Seeking a nanobody for EACC1, substitution by substitution

The target is effector-associated constant component EACC1, from Nocardia.

Target sequence: MELEIRVASDRSDDDLVALSQWLRRERGLSSAVNLVRAKQSDDALGGAWELLTAAVGSGGTFAVLAASLDAWLRTRRRPTTIRLTRGDNSIEIDGKNVGDLKKLFEMLGEPKVEE

Starting nanobody, numbered sequentially: QVQLQESGGGLVAAGGSLRLSCAASGNISSFLITGWYRQAPGKERELVASITNTDDINYADSVKGRFTISRDNAKNTVYLAMASLKPEDTAVYYCAASNSVSAGGPYPSPSNMQYWGQGTQVTVSS

Computed backbone of the complex, before any changes:
């Protein structure tokens, strides 16, 4: 299953690249994370990054992603927000209030085989 | 198009009970969060109770112990059981739902809710 990850900060483009590099250091994420270019007209602002995709194939992958995102957010010295999207559902995580991040990730649905 | 419809409001004496229902036109289990809000005359809309898709429940302090939120996915409905009603519980009660939640702000804030019902009046007589 694929997650979309967006970063909102005063340096969103740079932070997204930094986050990509950070996440790829995790053994379970290194080949699953991809940067996606913003869809733009041919204006001079083309080439900006829009989001990361993260392919999460197992239940354990959400936990690794959550822990890595939590750690990365704690390294930010400026206001930084991450938005995670899975299908129609999204959660927003603020570096100041990362509180119950595991609970928020569970709402996006680590797939459980039982129905 | 998501639609939410409240029912079960009415006039009740203090100390009485009511059960509100919120029926969804879509699959209620597809929302991250569903809840009940209320707005008394001259006041701002405030949280009463909320329930997430993982069954995490939150109550306003003013109703804790008297009100119970529940969800029935088979009936596509969220309920609010209200007991020991007081005149200060008089308000229009709204059902709300969202596919987006935020950890960084007041949770669950009315501004975070994407879909709203039309409201049902609850009046508690003294």
């Amino acid at each position: 299953m694929e997650l979309e990850i967006r970063v909102a900060s005063d340096r969103s483009d740079d932070d997204l690249v930094a986050l990509s590099q950070w996440l790829r250091r995790e053994r379970g994420l290194s080949s699953a994370v991809n940067l996606v270019r913003a869809k733009q007209s041919d204006d001079a602002l083309g080439g900006a990054w829009e989001l990361l995709t993260a392919a999460v194939g197992s239940g354990g992958t959400f936990a690794v992603l959550a822990a890595s995102l939590d750690a990365w957010l704690r390294t930010r010295r400026r206001p930084t927000t991450i938005r995670l999207t899975r299908g129609d559902n999204s959660i927003e995580i603020d570096g100041k209030n990362v509180g119950d991040l595991k609970k928020l990730f569970e709402m996006l649905g680590e797939p459980k085989v039982e129905e | 198009q998501v639609q939410l419809q409240e029912s079960g409001g009415g006039l009740v004496a203090a100390g009485g009970s009511l059960r509100l229902s919120c029926a969804a036109s879509g699959n209620i289990s597809s929302f991250l969060i569903t809840g009940w809000y209320r707005q008394a005359p001259g006041k701002e809309r405030e949280l009463v109770a909320s329930i997430t898709n993982t069954d995490d429940i939150n109550y306003a302090d003013s109703v804790k112990g008297r009100f119970t939120i529940s969800r029935d996915n088979a009936k596509n409905t969220v309920y609010l059981a209200m007991a020991s009603l007081k005149p200060e519980d008089t308000a229009v009660y709204y059902c709300a739902a969202s596919n987006s939640v935020s950890a960084g702000g007041p949770y669950p804030s009315p501004s975070n809710m994407q879909y709203w019902g039309q409201g049902t009046q609850v009046t508690v007589s003294s």

All structures and binding outcomes here are computed predictions, with no experiment behind them.

Q: Is the interaction with the target likely to be reinforced by the nanobody substitutions p.Thr52Asp + p.Ser102Thr?

A: No, likely left as is. In CDR2, Asp52 keeps the contact with target Met107 and adds a salt bridge to target Lys103, while CDR3 position 102 still only grazes target Glu92. The new charge pair brings no evident net gain, so the starting design remains the parent sequence.

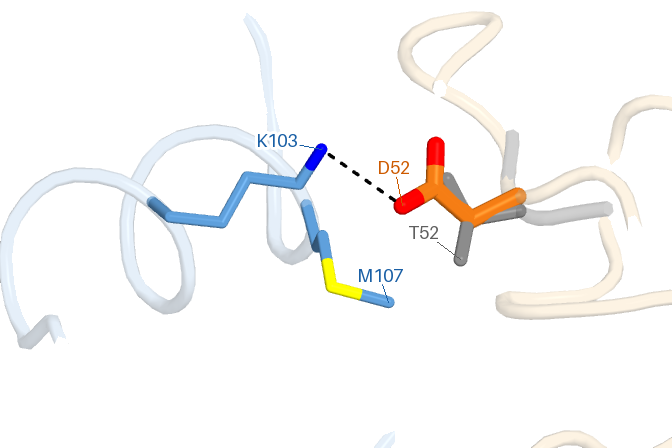
p.Thr52Asp, with the old side chain gray, the new one orange, and target Lys103 and Met107 blue. Here and below, any dashes link polar atoms that lie close in one sampled model; the text goes by what most predictions agree on, which may be fewer bonds.

Q: Does the p.Leu32Val variant hold on to the target more tightly?

A: Seemingly not; its predicted grip loosens sharply. Leu32, in CDR1, rests against target Asn89 and Met107. With valine, no reliable binding arrangement emerges, perhaps because the shorter side chain fills that space poorly.

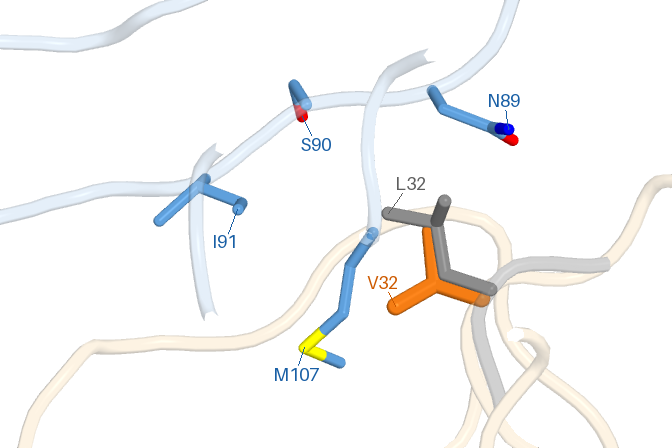
p.Leu32Val beside target Asn89, Ser90, Ile91 and Met107.

Q: What does p.Gly104Ala do to target engagement?

A: Probably nothing. Gly104, in CDR3, only brushes target Asp94 and Asn97. Alanine adds a methyl group and settles against that aspartate, with no apparent benefit.

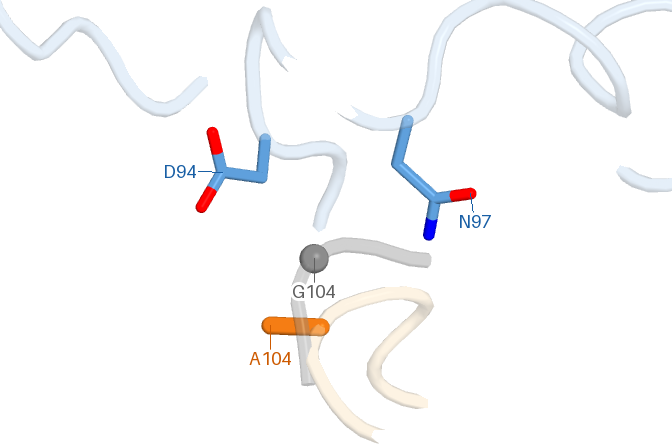
p.Gly104Ala beside target Asp94 and Asn97.

Q: Does p.Asp56Leu bring about stronger binding than that of the parent sequence?

A: No, predicted binding weakens. Asp56, in CDR2, lies against target Lys103 and forms a salt bridge with it. Leucine makes no lasting target contact, and binder Val101 also slips off target Met107. The likely problem is giving up the charge pair for nothing in return.

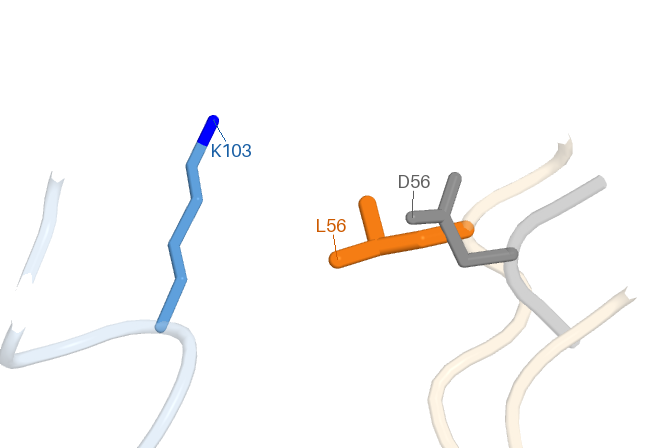
p.Asp56Leu beside target Lys103.

Q: Is the interaction likely to be reinforced by p.Ser100Thr?

A: No, likely unchanged. This CDR3 position trades a hydrogen bond to target Ser90 for packing against target Ser90 and Glu92, apparently an even exchange.

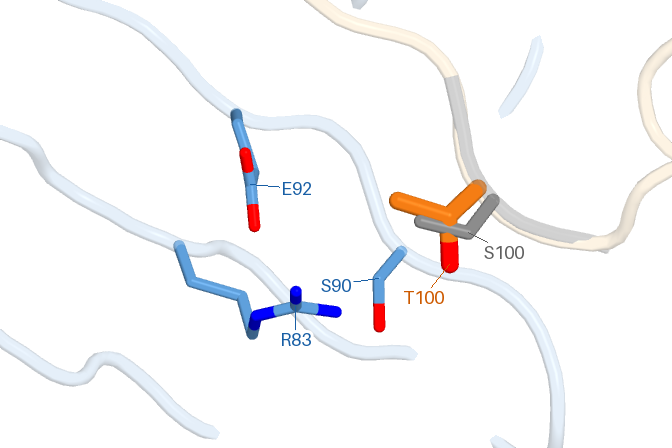
p.Ser100Thr beside target Arg83, Ser90 and Glu92.

Q: Does the p.Leu32Gln variant hold the target more tightly?

A: Seemingly not; its modelled grip is far looser. The nanobody can no longer be placed with confidence. A polar amide is plausibly a poor replacement for leucine next to the greasy side chain of target Met107.

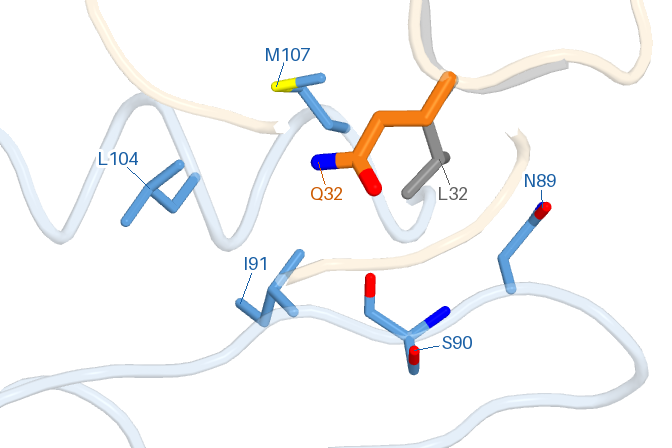
p.Leu32Gln laid onto the parent's pose, near target Asn89, Ile91, Leu104 and Met107.

Q: What consequence would you predict for target engagement from p.Asn99Gln?

A: Probably no change. In CDR3, Asn99 hydrogen-bonds to target Asn89, whereas the longer glutamine leans on target Asp88 and Asn89. Both make the same backbone hydrogen bond with target Ser90, which may explain the tolerance.

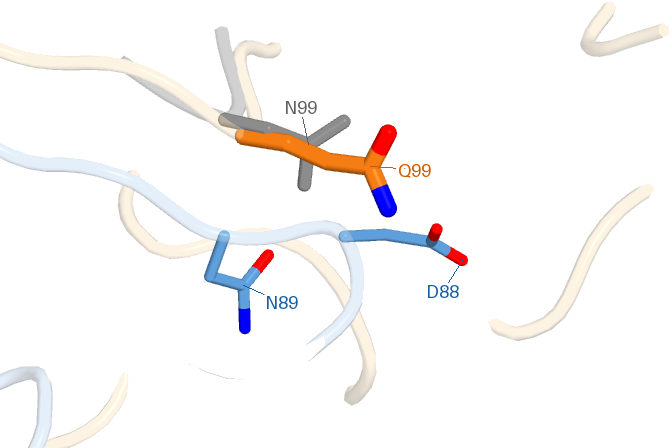
p.Asn99Gln beside target Asp88 and Asn89.

Q: Does p.Leu32Trp give stronger binding than the parent sequence?

A: No, computed binding weakens greatly, and no dependable complex forms. Tryptophan is hydrophobic but probably too bulky for leucine's place against target Asn89 and Met107. Alongside valine and glutamine, it suggests that both size and chemistry matter here.

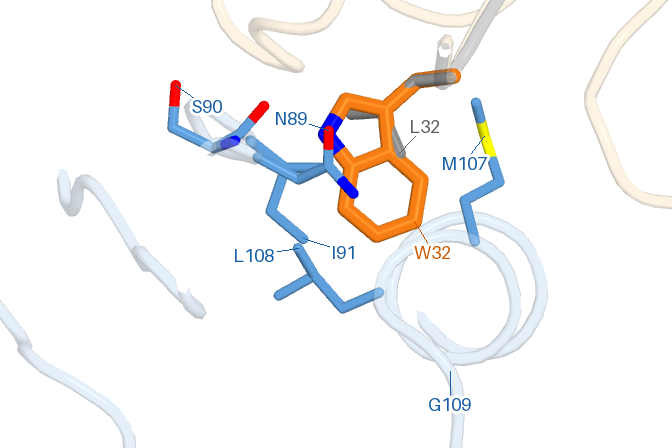
p.Leu32Trp laid onto the parent's pose, near target Asn89, Ile91, Met107 and Leu108.

Q: Is p.Tyr107Arg likely to reinforce the interaction?

A: No, it likely leaves it as is. The binder's Tyr107, in CDR3, only skims target Met107, and arginine finds no stable partner. There seems to be little to lose.

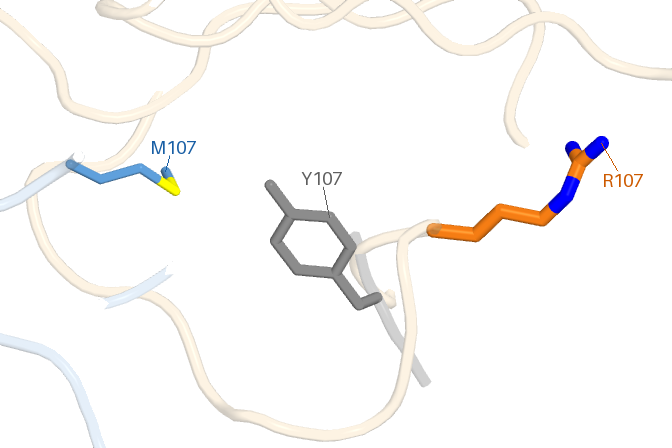
p.Tyr107Arg beside target Met107.

Q: Does the p.Asn99Asp variant hold on more tightly?

A: Seemingly not; its predicted grip loosens drastically, leaving no trustworthy pose. Aspartate resembles asparagine in shape, but its side chain cannot donate a hydrogen bond to target Asn89, and it brings negative charge near target Asp88. Since glutamine gives up that bond harmlessly, repulsion is the likelier cause.

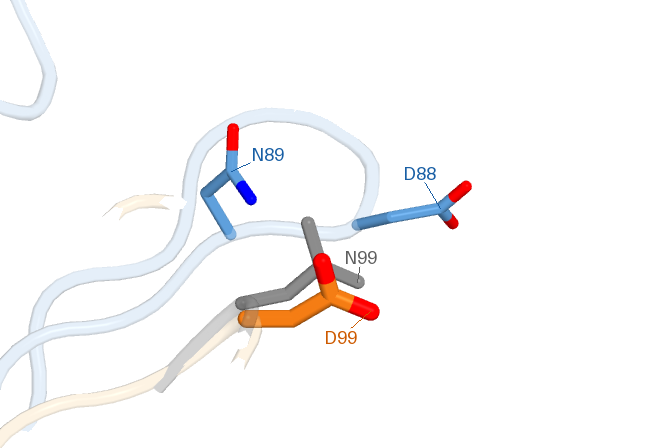
p.Asn99Asp beside target Asp88 and Asn89.

Q: What is the consequence of p.Asn99Arg + p.Ser100His for target engagement?

A: Probably stronger engagement. Arg99 exchanges the hydrogen bond to target Asn89 for packing against target Asp88 and Asn89, and keeps the backbone bond with target Ser90. His100 hydrogen-bonds to that serine, as its predecessor does. Positive charge near target Asp88 may help, but this step cannot separate the two substitutions. Both enter the parent sequence.

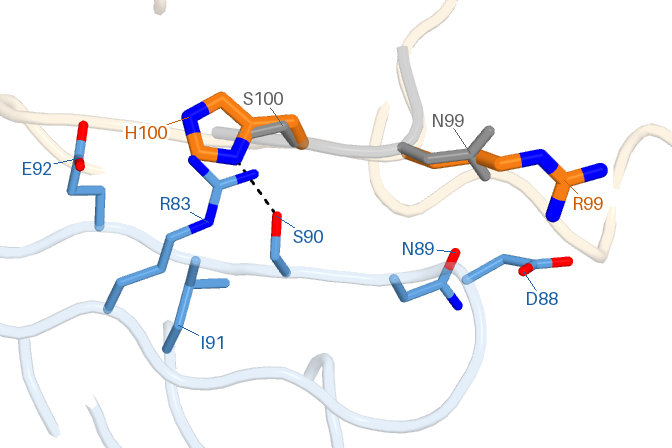
p.Asn99Arg + p.Ser100His beside target Arg83 and Asp88 through Glu92.

Q: Does p.Thr34Leu bring stronger binding than the new parent sequence?

A: No; predicted binding roughly matches it. Neither side chain at this CDR1 position makes sustained contact with the target, and threonine stays.

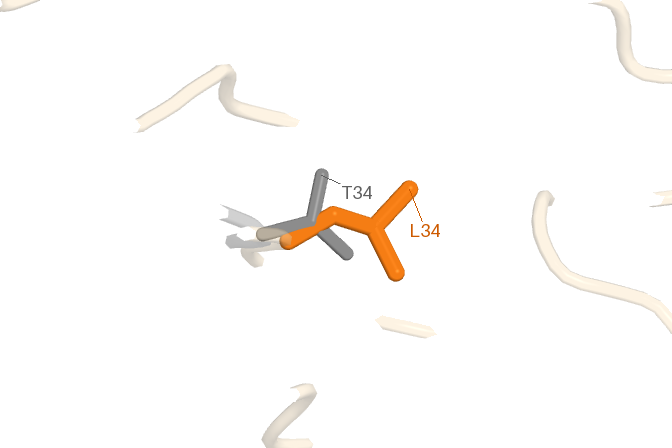
p.Thr34Leu, with no target residue close enough to draw.

Q: Is the interaction likely to be reinforced by p.Asp56Trp?

A: Yes, likely reinforced. The salt bridge to target Lys103 goes, as does a backbone-to-backbone bond between binder Ala103 and target Glu92. However, Trp56 spreads across target Asp100, Lys103 and Leu104. Its broad ring apparently covers enough surface to repay the loss, which leucine does not. Trp56 joins the parent sequence.

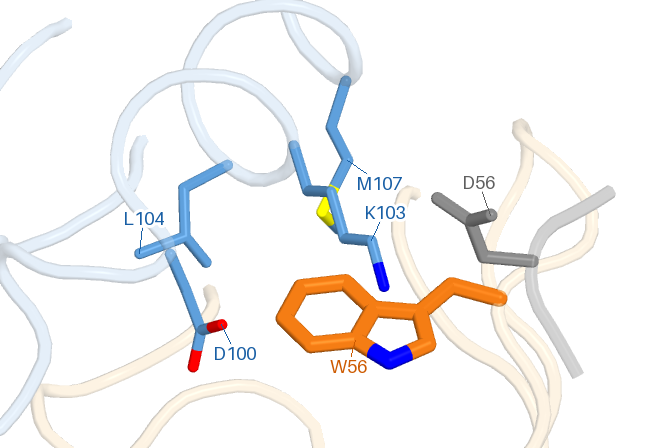
p.Asp56Trp beside target Asp100, Lys103, Leu104 and Met107.

Q: Does the p.Thr34Leu + p.Pro108Asn variant hold the target more tightly?

A: Seemingly not; its modelled grip loosens. Neither position steadily touches the target, before or after. Contacts shift elsewhere, with some gained, while binder Thr54 leaves target Met107 and binder Trp56 leaves target Leu104. Removing a rigid proline might reshape CDR3, but that substitution is not tested alone.

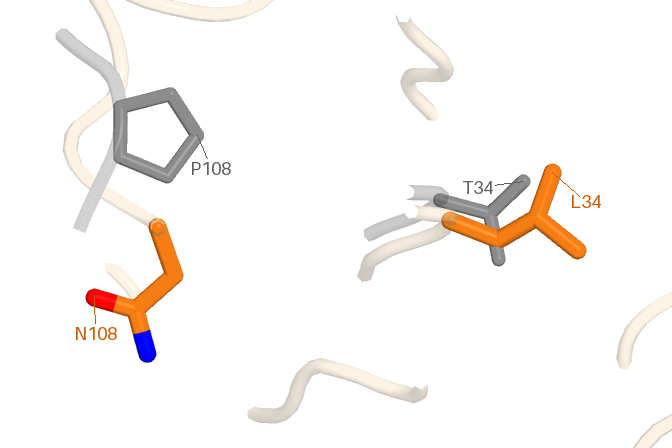
p.Thr34Leu + p.Pro108Asn, with no target residue close enough to draw.

Q: How should p.Leu32Val + p.Ser102His affect target engagement?

A: Engagement is probably much weaker. His102 turns a glancing contact with target Glu92 into packing and a hydrogen bond. Val32 still meets target Asn89 and Met107 but misses target Leu108, which leucine reaches in this parent, and binder Trp56 loses target Asp100 and Leu104. Valine is the main suspect, given its earlier result alone.

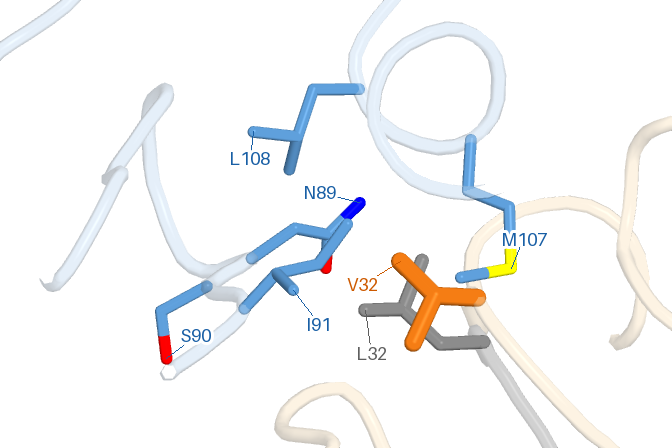
p.Leu32Val beside target Asn89, Ile91, Met107 and Leu108.

Q: Does p.Trp56Asp + p.Pro108Asn produce stronger binding than the parent sequence?

A: No, binding is expected to weaken. Asp56 recovers the salt bridge with target Lys103 but gives up target Asp100 and Leu104, while binder position 108 still has no steady partner. Undoing the earlier gain could explain the drop, though losing proline may contribute.

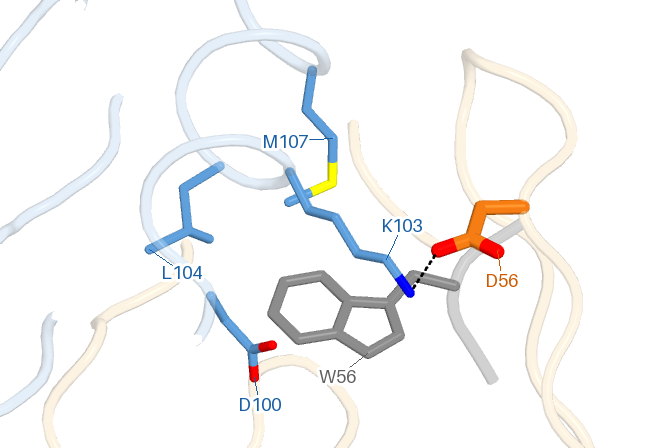
p.Trp56Asp beside target Asp100, Lys103, Leu104 and Met107.

Q: Is p.Asn53Tyr likely to reinforce the interaction?

A: No, it likely undermines it severely. Asn53, in CDR2, nestles against target Met107 and hydrogen-bonds to its backbone. Tyrosine loses both contacts and rests on target Pro111 instead. The large ring presumably cannot reproduce the small amide's bonding geometry.

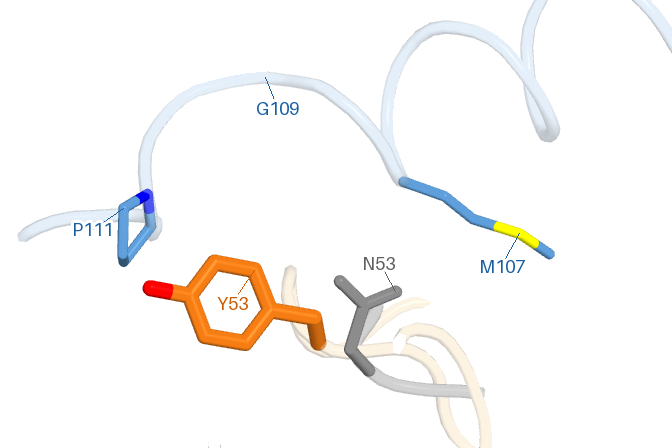
p.Asn53Tyr beside target Met107, Gly109 and Pro111.

The best design carries p.Asp56Trp + p.Asn99Arg + p.Ser100His. It is predicted to bind far better than the start, with moderate confidence in the modelled interface.

Final sequence: QVQLQESGGGLVAAGGSLRLSCAASGNISSFLITGWYRQAPGKERELVASITNTDWINYADSVKGRFTISRDNAKNTVYLAMASLKPEDTAVYYCAASRHVSAGGPYPSPSNMQYWGQGTQVTVSS

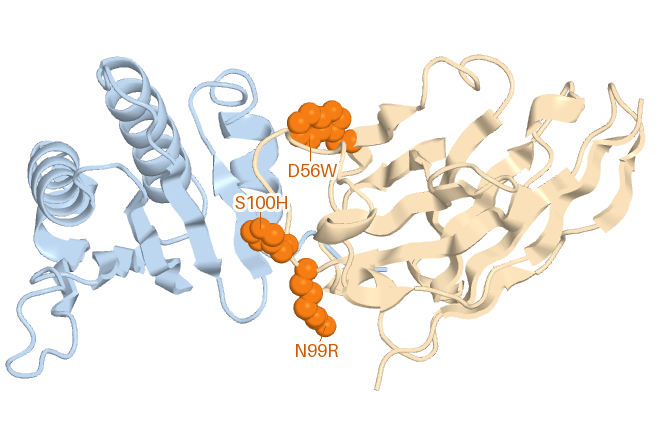
The final complex, with the target pale blue, the nanobody pale orange and the substituted side chains as orange spheres.

The predictions favor a binder that grips both a strand and a helix of EACC1. Along the strand, binder Arg99 and Val101 pair their backbones with target Ser90, and Val101 also with target Glu92, while binder His100 and Ala103 add hydrogen bonds. Arginine and histidine at binder positions 99 and 100 are favored as a pair. A neutral amide is tolerated at 99, but negative charge there is best avoided.

Around the helix, the predictions favor surrounding target Met107 with binder Leu32, Thr52, Asn53 and Thr54. Position 32 prefers leucine to the smaller, polar and bulkier alternatives tried, and position 53 prefers its small hydrogen-bonding amide to an aromatic ring. At binder position 56, broad tryptophan packing does best, a salt bridge comes next, and leucine, offering neither, comes last. Binder Pro108 is probably worth keeping, although it is only ever replaced alongside another substitution.